Mutations in a nanobody modelled against a Ruminococcus KilAC domain protein

The target was a phage antirepressor KilAC domain-containing protein from Ruminococcus.

Target sequence: MVLQSAGLMPITTIAKDYGKSAKWLNKWLHEHGIQYKLGKVWLLYQKYADRGYVKSKTFTVLDENGDSIAKPNTQWTQRGRMFIYEQLKKEGILPLIEQDDS

Starting nanobody (numbered sequentially, not by an antibody scheme): QVQLQESGGGLVQAGGSLRLSCAASGSIDSIFYTGWYRQAPGKQRELLASIPSSGRTNYADSVKDRFTISRDNAKNTVYLQINSLKPEDTAVYYCNSRILDRRGEPEDYWGQGTQVTVSS

All structures and binding outcomes described here were predicted computationally, not measured.

Trial 1. S53K was predicted to destabilize the complex relative to the starting design, the initial reference. S53, in the nanobody's CDR2, had only grazed target E31. A lysine might have paired with that acidic side chain, but the variant had no reliable binding pose, and the marginal original contact did not explain the loss.

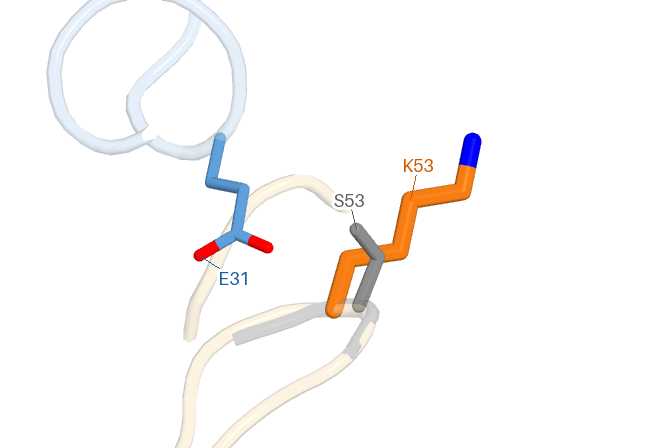
S53K near target E31, with the old side chain in gray, the new one in orange and target residues in blue. In every panel, a dashed line is a polar contact in that particular model; the text follows the consensus of the predictions, so the two can differ.

Trial 2. Against the reference, R98T ranked far lower for predicted binding. R98, in CDR3, had hydrogen-bonded to the backbone of target H32 and to target Y48, while packing against target G33. The variant could not be placed with confidence. Threonine was probably too short to span these partners.

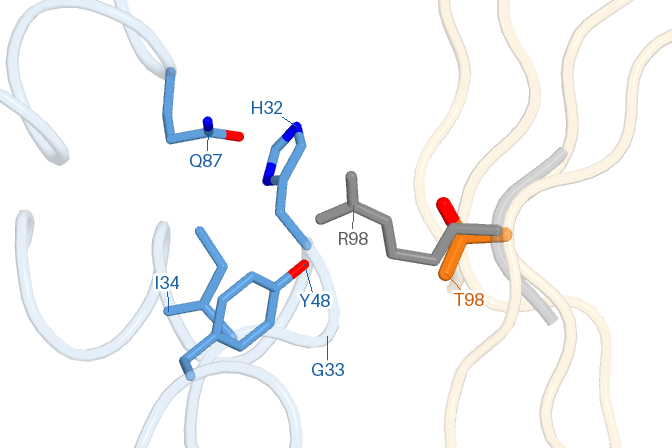
R98T laid onto the reference pose, with target H32, G33, I34, Y48 and Q87.

Trial 3. E105F was classified as reducing predicted affinity. E105, in CDR3, had lain against target Q46 and hydrogen-bonded to the backbone of target Q46 and K47. A phenyl ring cannot take over the bonds of a carboxylate, which may explain why no dependable pose emerged.

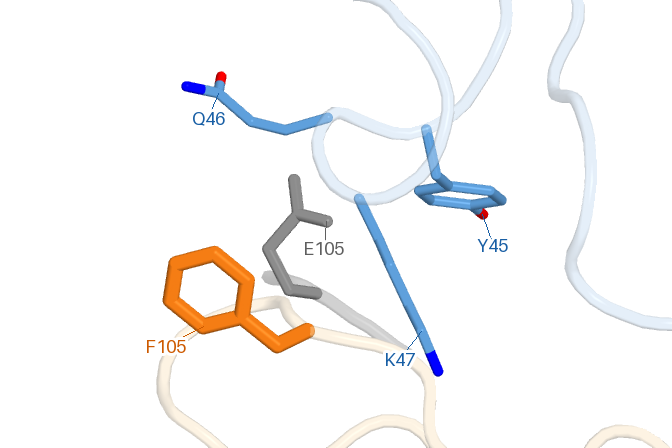
E105F with target Y45, Q46 and K47.

Trial 4. With P106A, recognition of the target was expected to deteriorate. The CDR3 proline had rested on target G33, Y45 and K47, and its backbone had hydrogen-bonded to the last of these. The variant's pose was uncertain. Alanine presumably gave up both the ring's packing surface and its restraint on the loop.

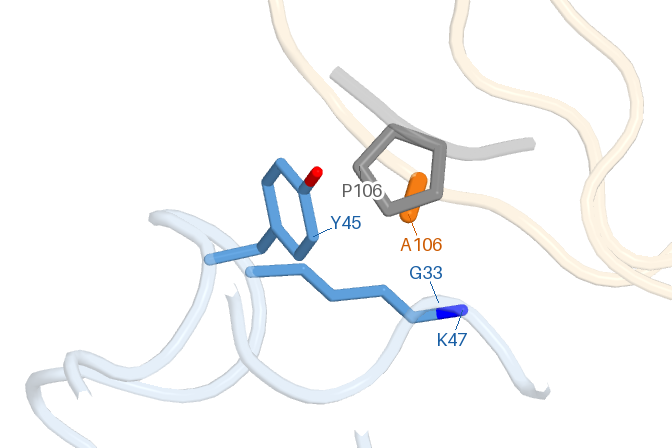
P106A with target G33, Y45 and K47.

Trial 5. The modelled effect of F32Y was a less stable complex. F32, in CDR1, had packed against target E31, H32, G33 and Y45. Tyrosine added only a hydroxyl group, yet no reliable pose was obtained, suggesting that this site had little tolerance for extra length or polarity.

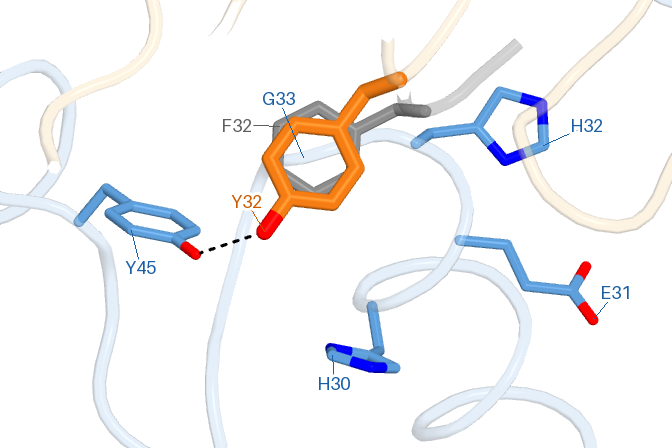
F32Y with target H30, E31, H32, G33 and Y45.

Trial 6. S50K placed far below the reference in predicted binding. S50, in CDR2, had hydrogen-bonded to target E91. Although lysine offered a complementary charge, the variant lacked a well-defined pose. Its long side chain may not have fitted where a compact polar group had served.

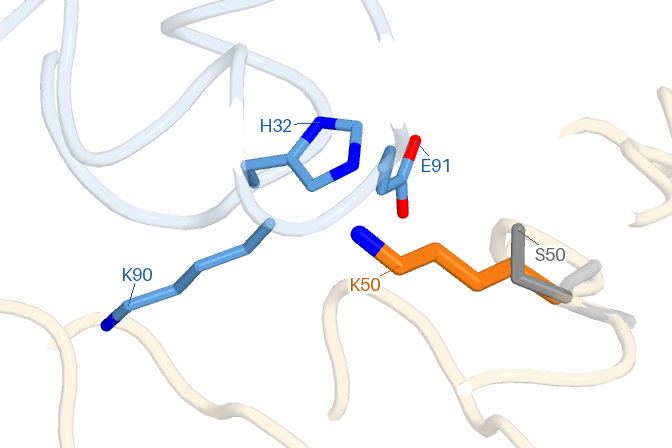
S50K laid onto the reference pose, with target H32, K90 and E91.

Trial 7. P106W was predicted to be affinity-reducing. It replaced the CDR3 proline that lay against target G33, Y45 and K47 with a much larger ring system, and the binding pose became uncertain. Since alanine had also fared worse, the shape and rigidity of proline appeared to matter more than hydrophobic area.

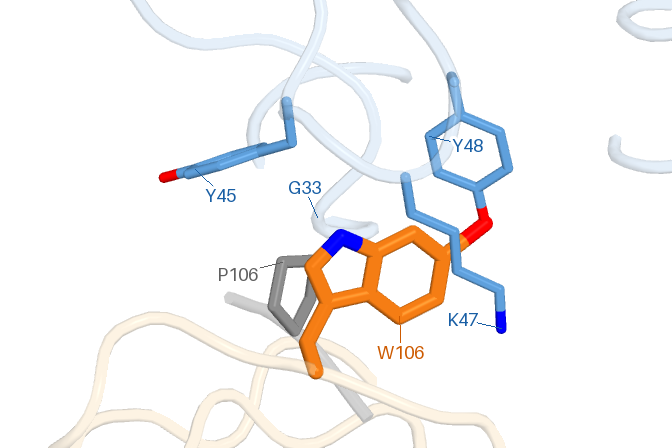
P106W with target G33, Y45, K47 and Y48.

Trial 8. R98G was expected to impair recognition of the target severely. Glycine removed the CDR3 side chain that had linked target H32, G33 and Y48, and no trustworthy pose remained. Together with the threonine result, this pointed to the arginine as an anchor of the interface.

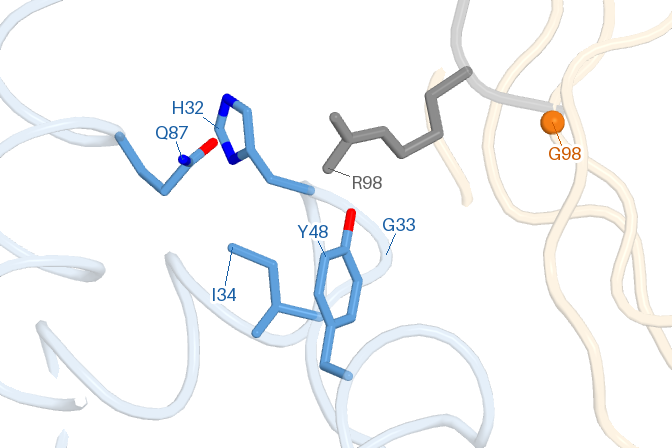
R98G with target H32, G33, I34, Y48 and Q87.

Trial 9. P52L was predicted to stabilize the complex greatly. In CDR2, proline had packed against target E31 alone, whereas leucine also reached target H32, plausibly covering more of that helix. Nanobody E105 gained packing on target Y45. The gain came despite nanobody R98 now lying near the like-charged target K47, and despite the loss of two contacts: framework L47 with target E91, and the hydrogen bond from nanobody S54 to target E31. This variant became the reference.

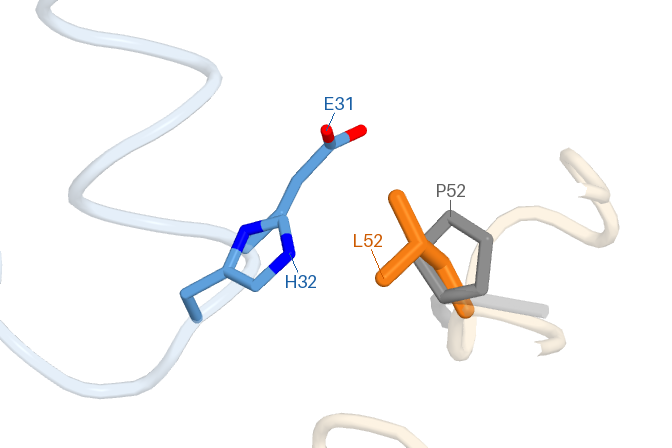
P52L with target E31 and H32.

Trial 10. Compared with the new reference, E105W ranked far lower for predicted binding. Tryptophan packed against target Q46 and K47 but lacked the glutamate's backbone hydrogen bonds and its contact with target Y45. Nanobody R98 exchanged its hydrogen bond to target Y48 for one to target Q87, and moved from near target K47 to near target K90. Nanobody F32 lost contact with target E31. A new salt bridge between nanobody E107 and target K47 apparently did not compensate.

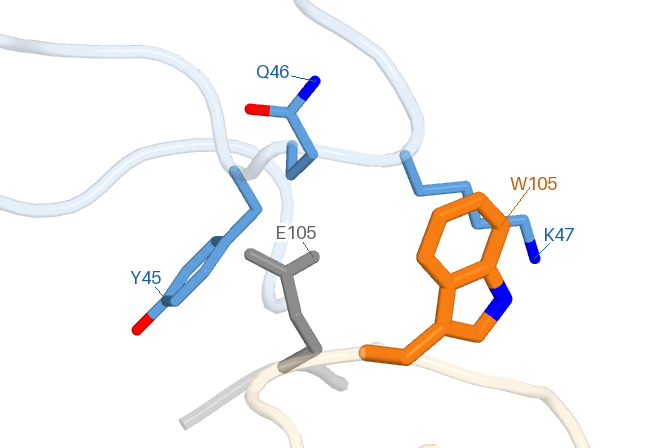
E105W with target Y45, Q46 and K47.

Trial 11. E105S was classed as strongly reducing predicted affinity. Serine made no persistent target contact, and nanobody L100 and P106 lost their packing on target Y45 and K47, respectively. Nanobody N58 gained a hydrogen bond to the backbone of target E91, while nanobody R98 packed on target G33 and approached the like-charged target K90. The glutamate's hold on the target backbone seemed to have supported neighboring CDR3 contacts.

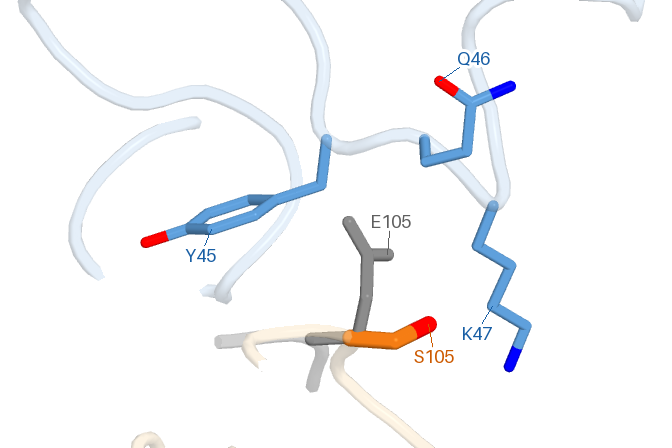
E105S with target Y45, Q46 and K47.

Trial 12. Recognition of the target was predicted to decline with R56H. R56, in CDR2, had formed a salt bridge with target E31, whereas histidine made no lasting contact. Being shorter and mostly uncharged at neutral pH, it was probably a poor partner for the glutamate.

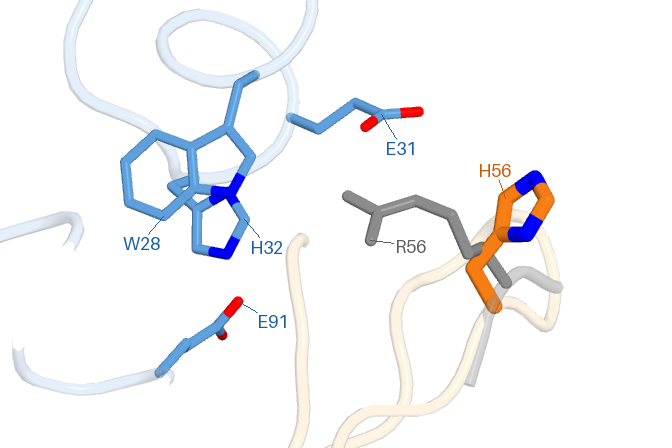
R56H with target W28, E31, H32 and E91.

Trial 13. G104F destabilized the modelled complex. Both glycine and phenylalanine at this CDR3 position only brushed target Y45. However, the adjacent nanobody E105 lost its packing on target Y45 and Q46 and its hydrogen bond to the backbone of the latter. The cost therefore seemed indirect, perhaps arising from an altered loop conformation.

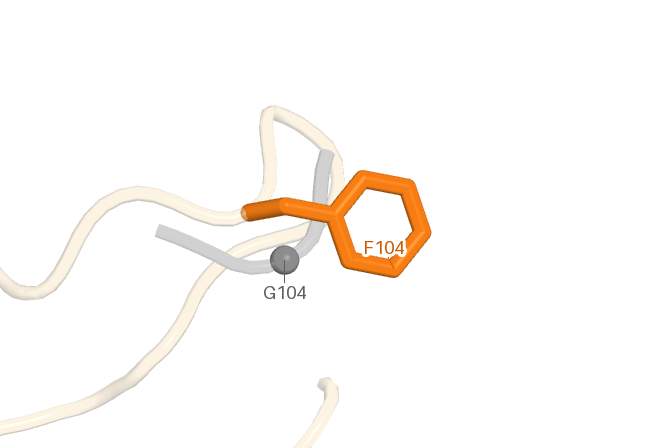
G104F, with no target residue close enough to be drawn.

Trial 14. R98Y ranked far behind the reference for predicted binding. The CDR3 arginine had hydrogen-bonded to target Y48 and the backbone of target H32, despite lying near target K47. Tyrosine removed the like-charge pairing but yielded no reliable pose. Bulk and a single hydroxyl were apparently no substitute for arginine's reach and multiple hydrogen-bond donors.

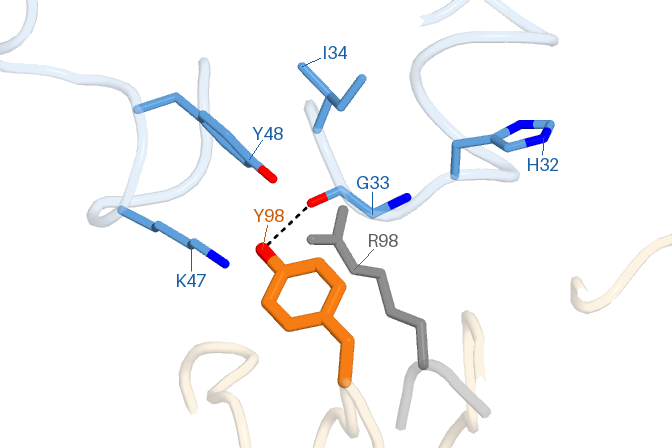
R98Y with target H32, G33, I34, K47 and Y48.

Trial 15. L100V was classified as lowering predicted affinity. L100, in CDR3, had packed against target Y45, but valine kept no consistent target contact. Although still hydrophobic, it was one carbon shorter and probably fell short of the tyrosine.

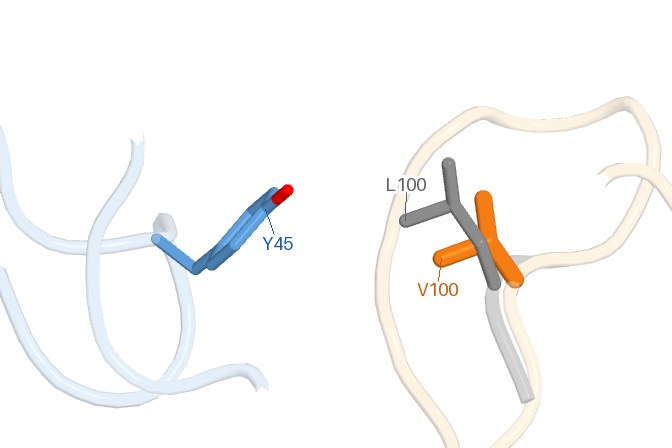
L100V with target Y45.

Trial 16. With S50N, recognition of the target was expected to improve. In the reference, S50 of CDR2 had only marginal contact with target E91. Asparagine restored a hydrogen bond to it, and framework L47 regained its packing on the same target residue. The amide likely supplied a little more reach than serine without the length or charge of lysine. This variant, P52L/S50N, became the reference.

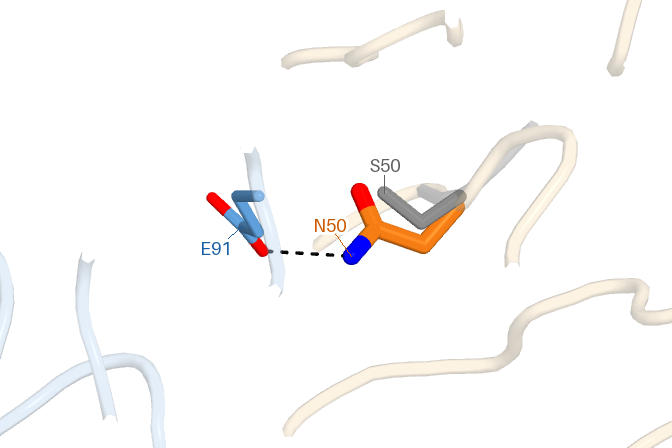
S50N with target E91.

Trial 17. E105T was predicted to destabilize the complex substantially. The CDR3 glutamate had packed on target Y45 and Q46 and hydrogen-bonded to the backbone of target Q46 and K47, whereas threonine made no stable contact. Nanobody P106 lost its packing on target K47, which gained a salt bridge with nanobody E107. Like serine, threonine was probably too short to replace the carboxylate's bonds.

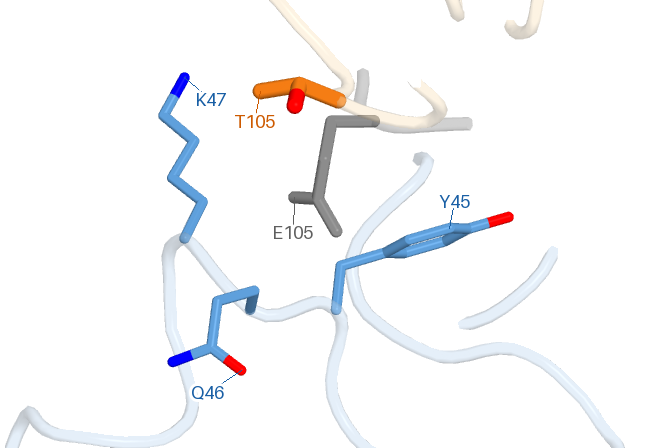
E105T with target Y45, Q46 and K47.

Trial 18. Set against the reference, F32T ranked far lower for predicted binding. The CDR1 phenylalanine had contacted target E31, H32, G33 and Y45, of which threonine retained only G33. Nanobody R98 packed on target G33 and moved away from target K47, which formed a salt bridge with nanobody D108. The loss of broad aromatic packing appeared to outweigh these gains.

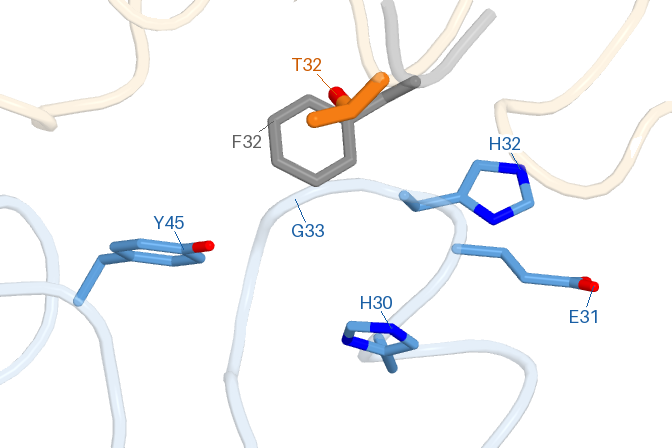
F32T with target H30, E31, H32, G33 and Y45.

Trial 19. G104S was predicted to reduce affinity. Serine, like glycine, hardly contacted target Y45, but nanobody P106 lost its packing on target K47. Because both a small and a large side chain here had disturbed nearby contacts, CDR3 may have depended on glycine's backbone freedom.

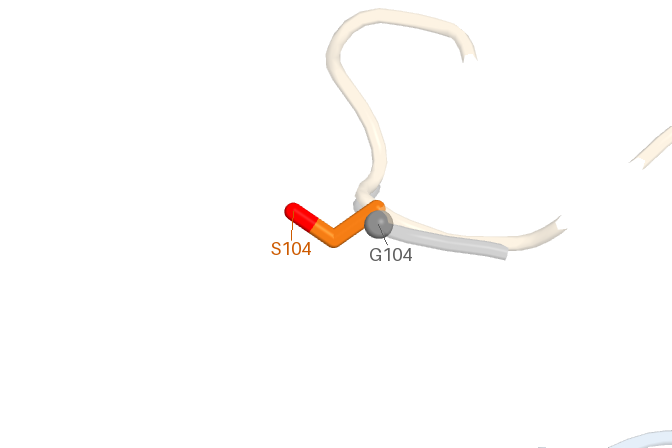
G104S, with no target residue close enough to be drawn.

The best design overall was P52L/S50N. It ranked far above the starting nanobody for predicted binding, and its interface was modelled with confidence.

Final nanobody: QVQLQESGGGLVQAGGSLRLSCAASGSIDSIFYTGWYRQAPGKQRELLANILSSGRTNYADSVKDRFTISRDNAKNTVYLQINSLKPEDTAVYYCNSRILDRRGEPEDYWGQGTQVTVSS

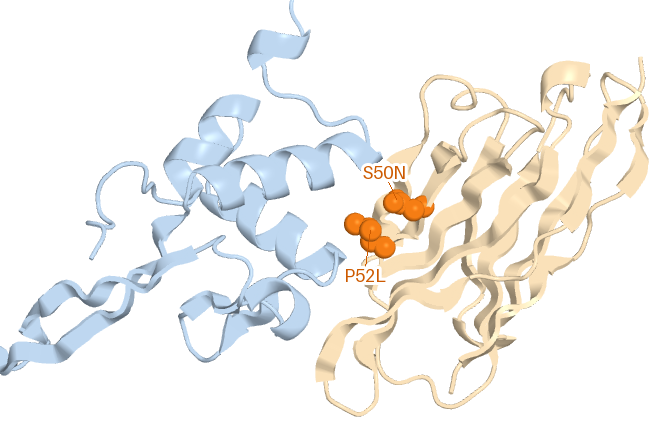
The final complex, with the target in pale blue, the nanobody in pale orange and the side chains that differ from the start as orange spheres.

Around the target's helical E31 and H32 and the adjoining loop residue G33, the predictions favored broad hydrophobic coverage, provided by phenylalanine at nanobody position 32 and leucine at 52. Nanobody Y33 also packed on target H32 but was not varied. Polar anchoring came from arginine at 56, paired with target E31, and arginine at 98, bridging target Y48 and the backbone of target H32. Target E91 was best served by a compact hydrogen-bonding side chain, asparagine at nanobody position 50, accompanied by packing from framework L47.

Along target Y45, Q46 and K47, the predictions favored leucine at nanobody position 100 for packing, glutamate at 105 for hydrogen bonds to the target backbone, and glycine at 104 and proline at 106, probably in part for loop shape. They disfavored shortening the contacting side chains at nanobody positions 32, 56, 98, 100 and 105, introducing aromatics at 98 or 104 to 106, and adding a hydroxyl to nanobody F32. Lysine at nanobody position 50 or 53 was also disfavored, despite the nearby target glutamates, suggesting that complementary charge was not enough without a geometric fit.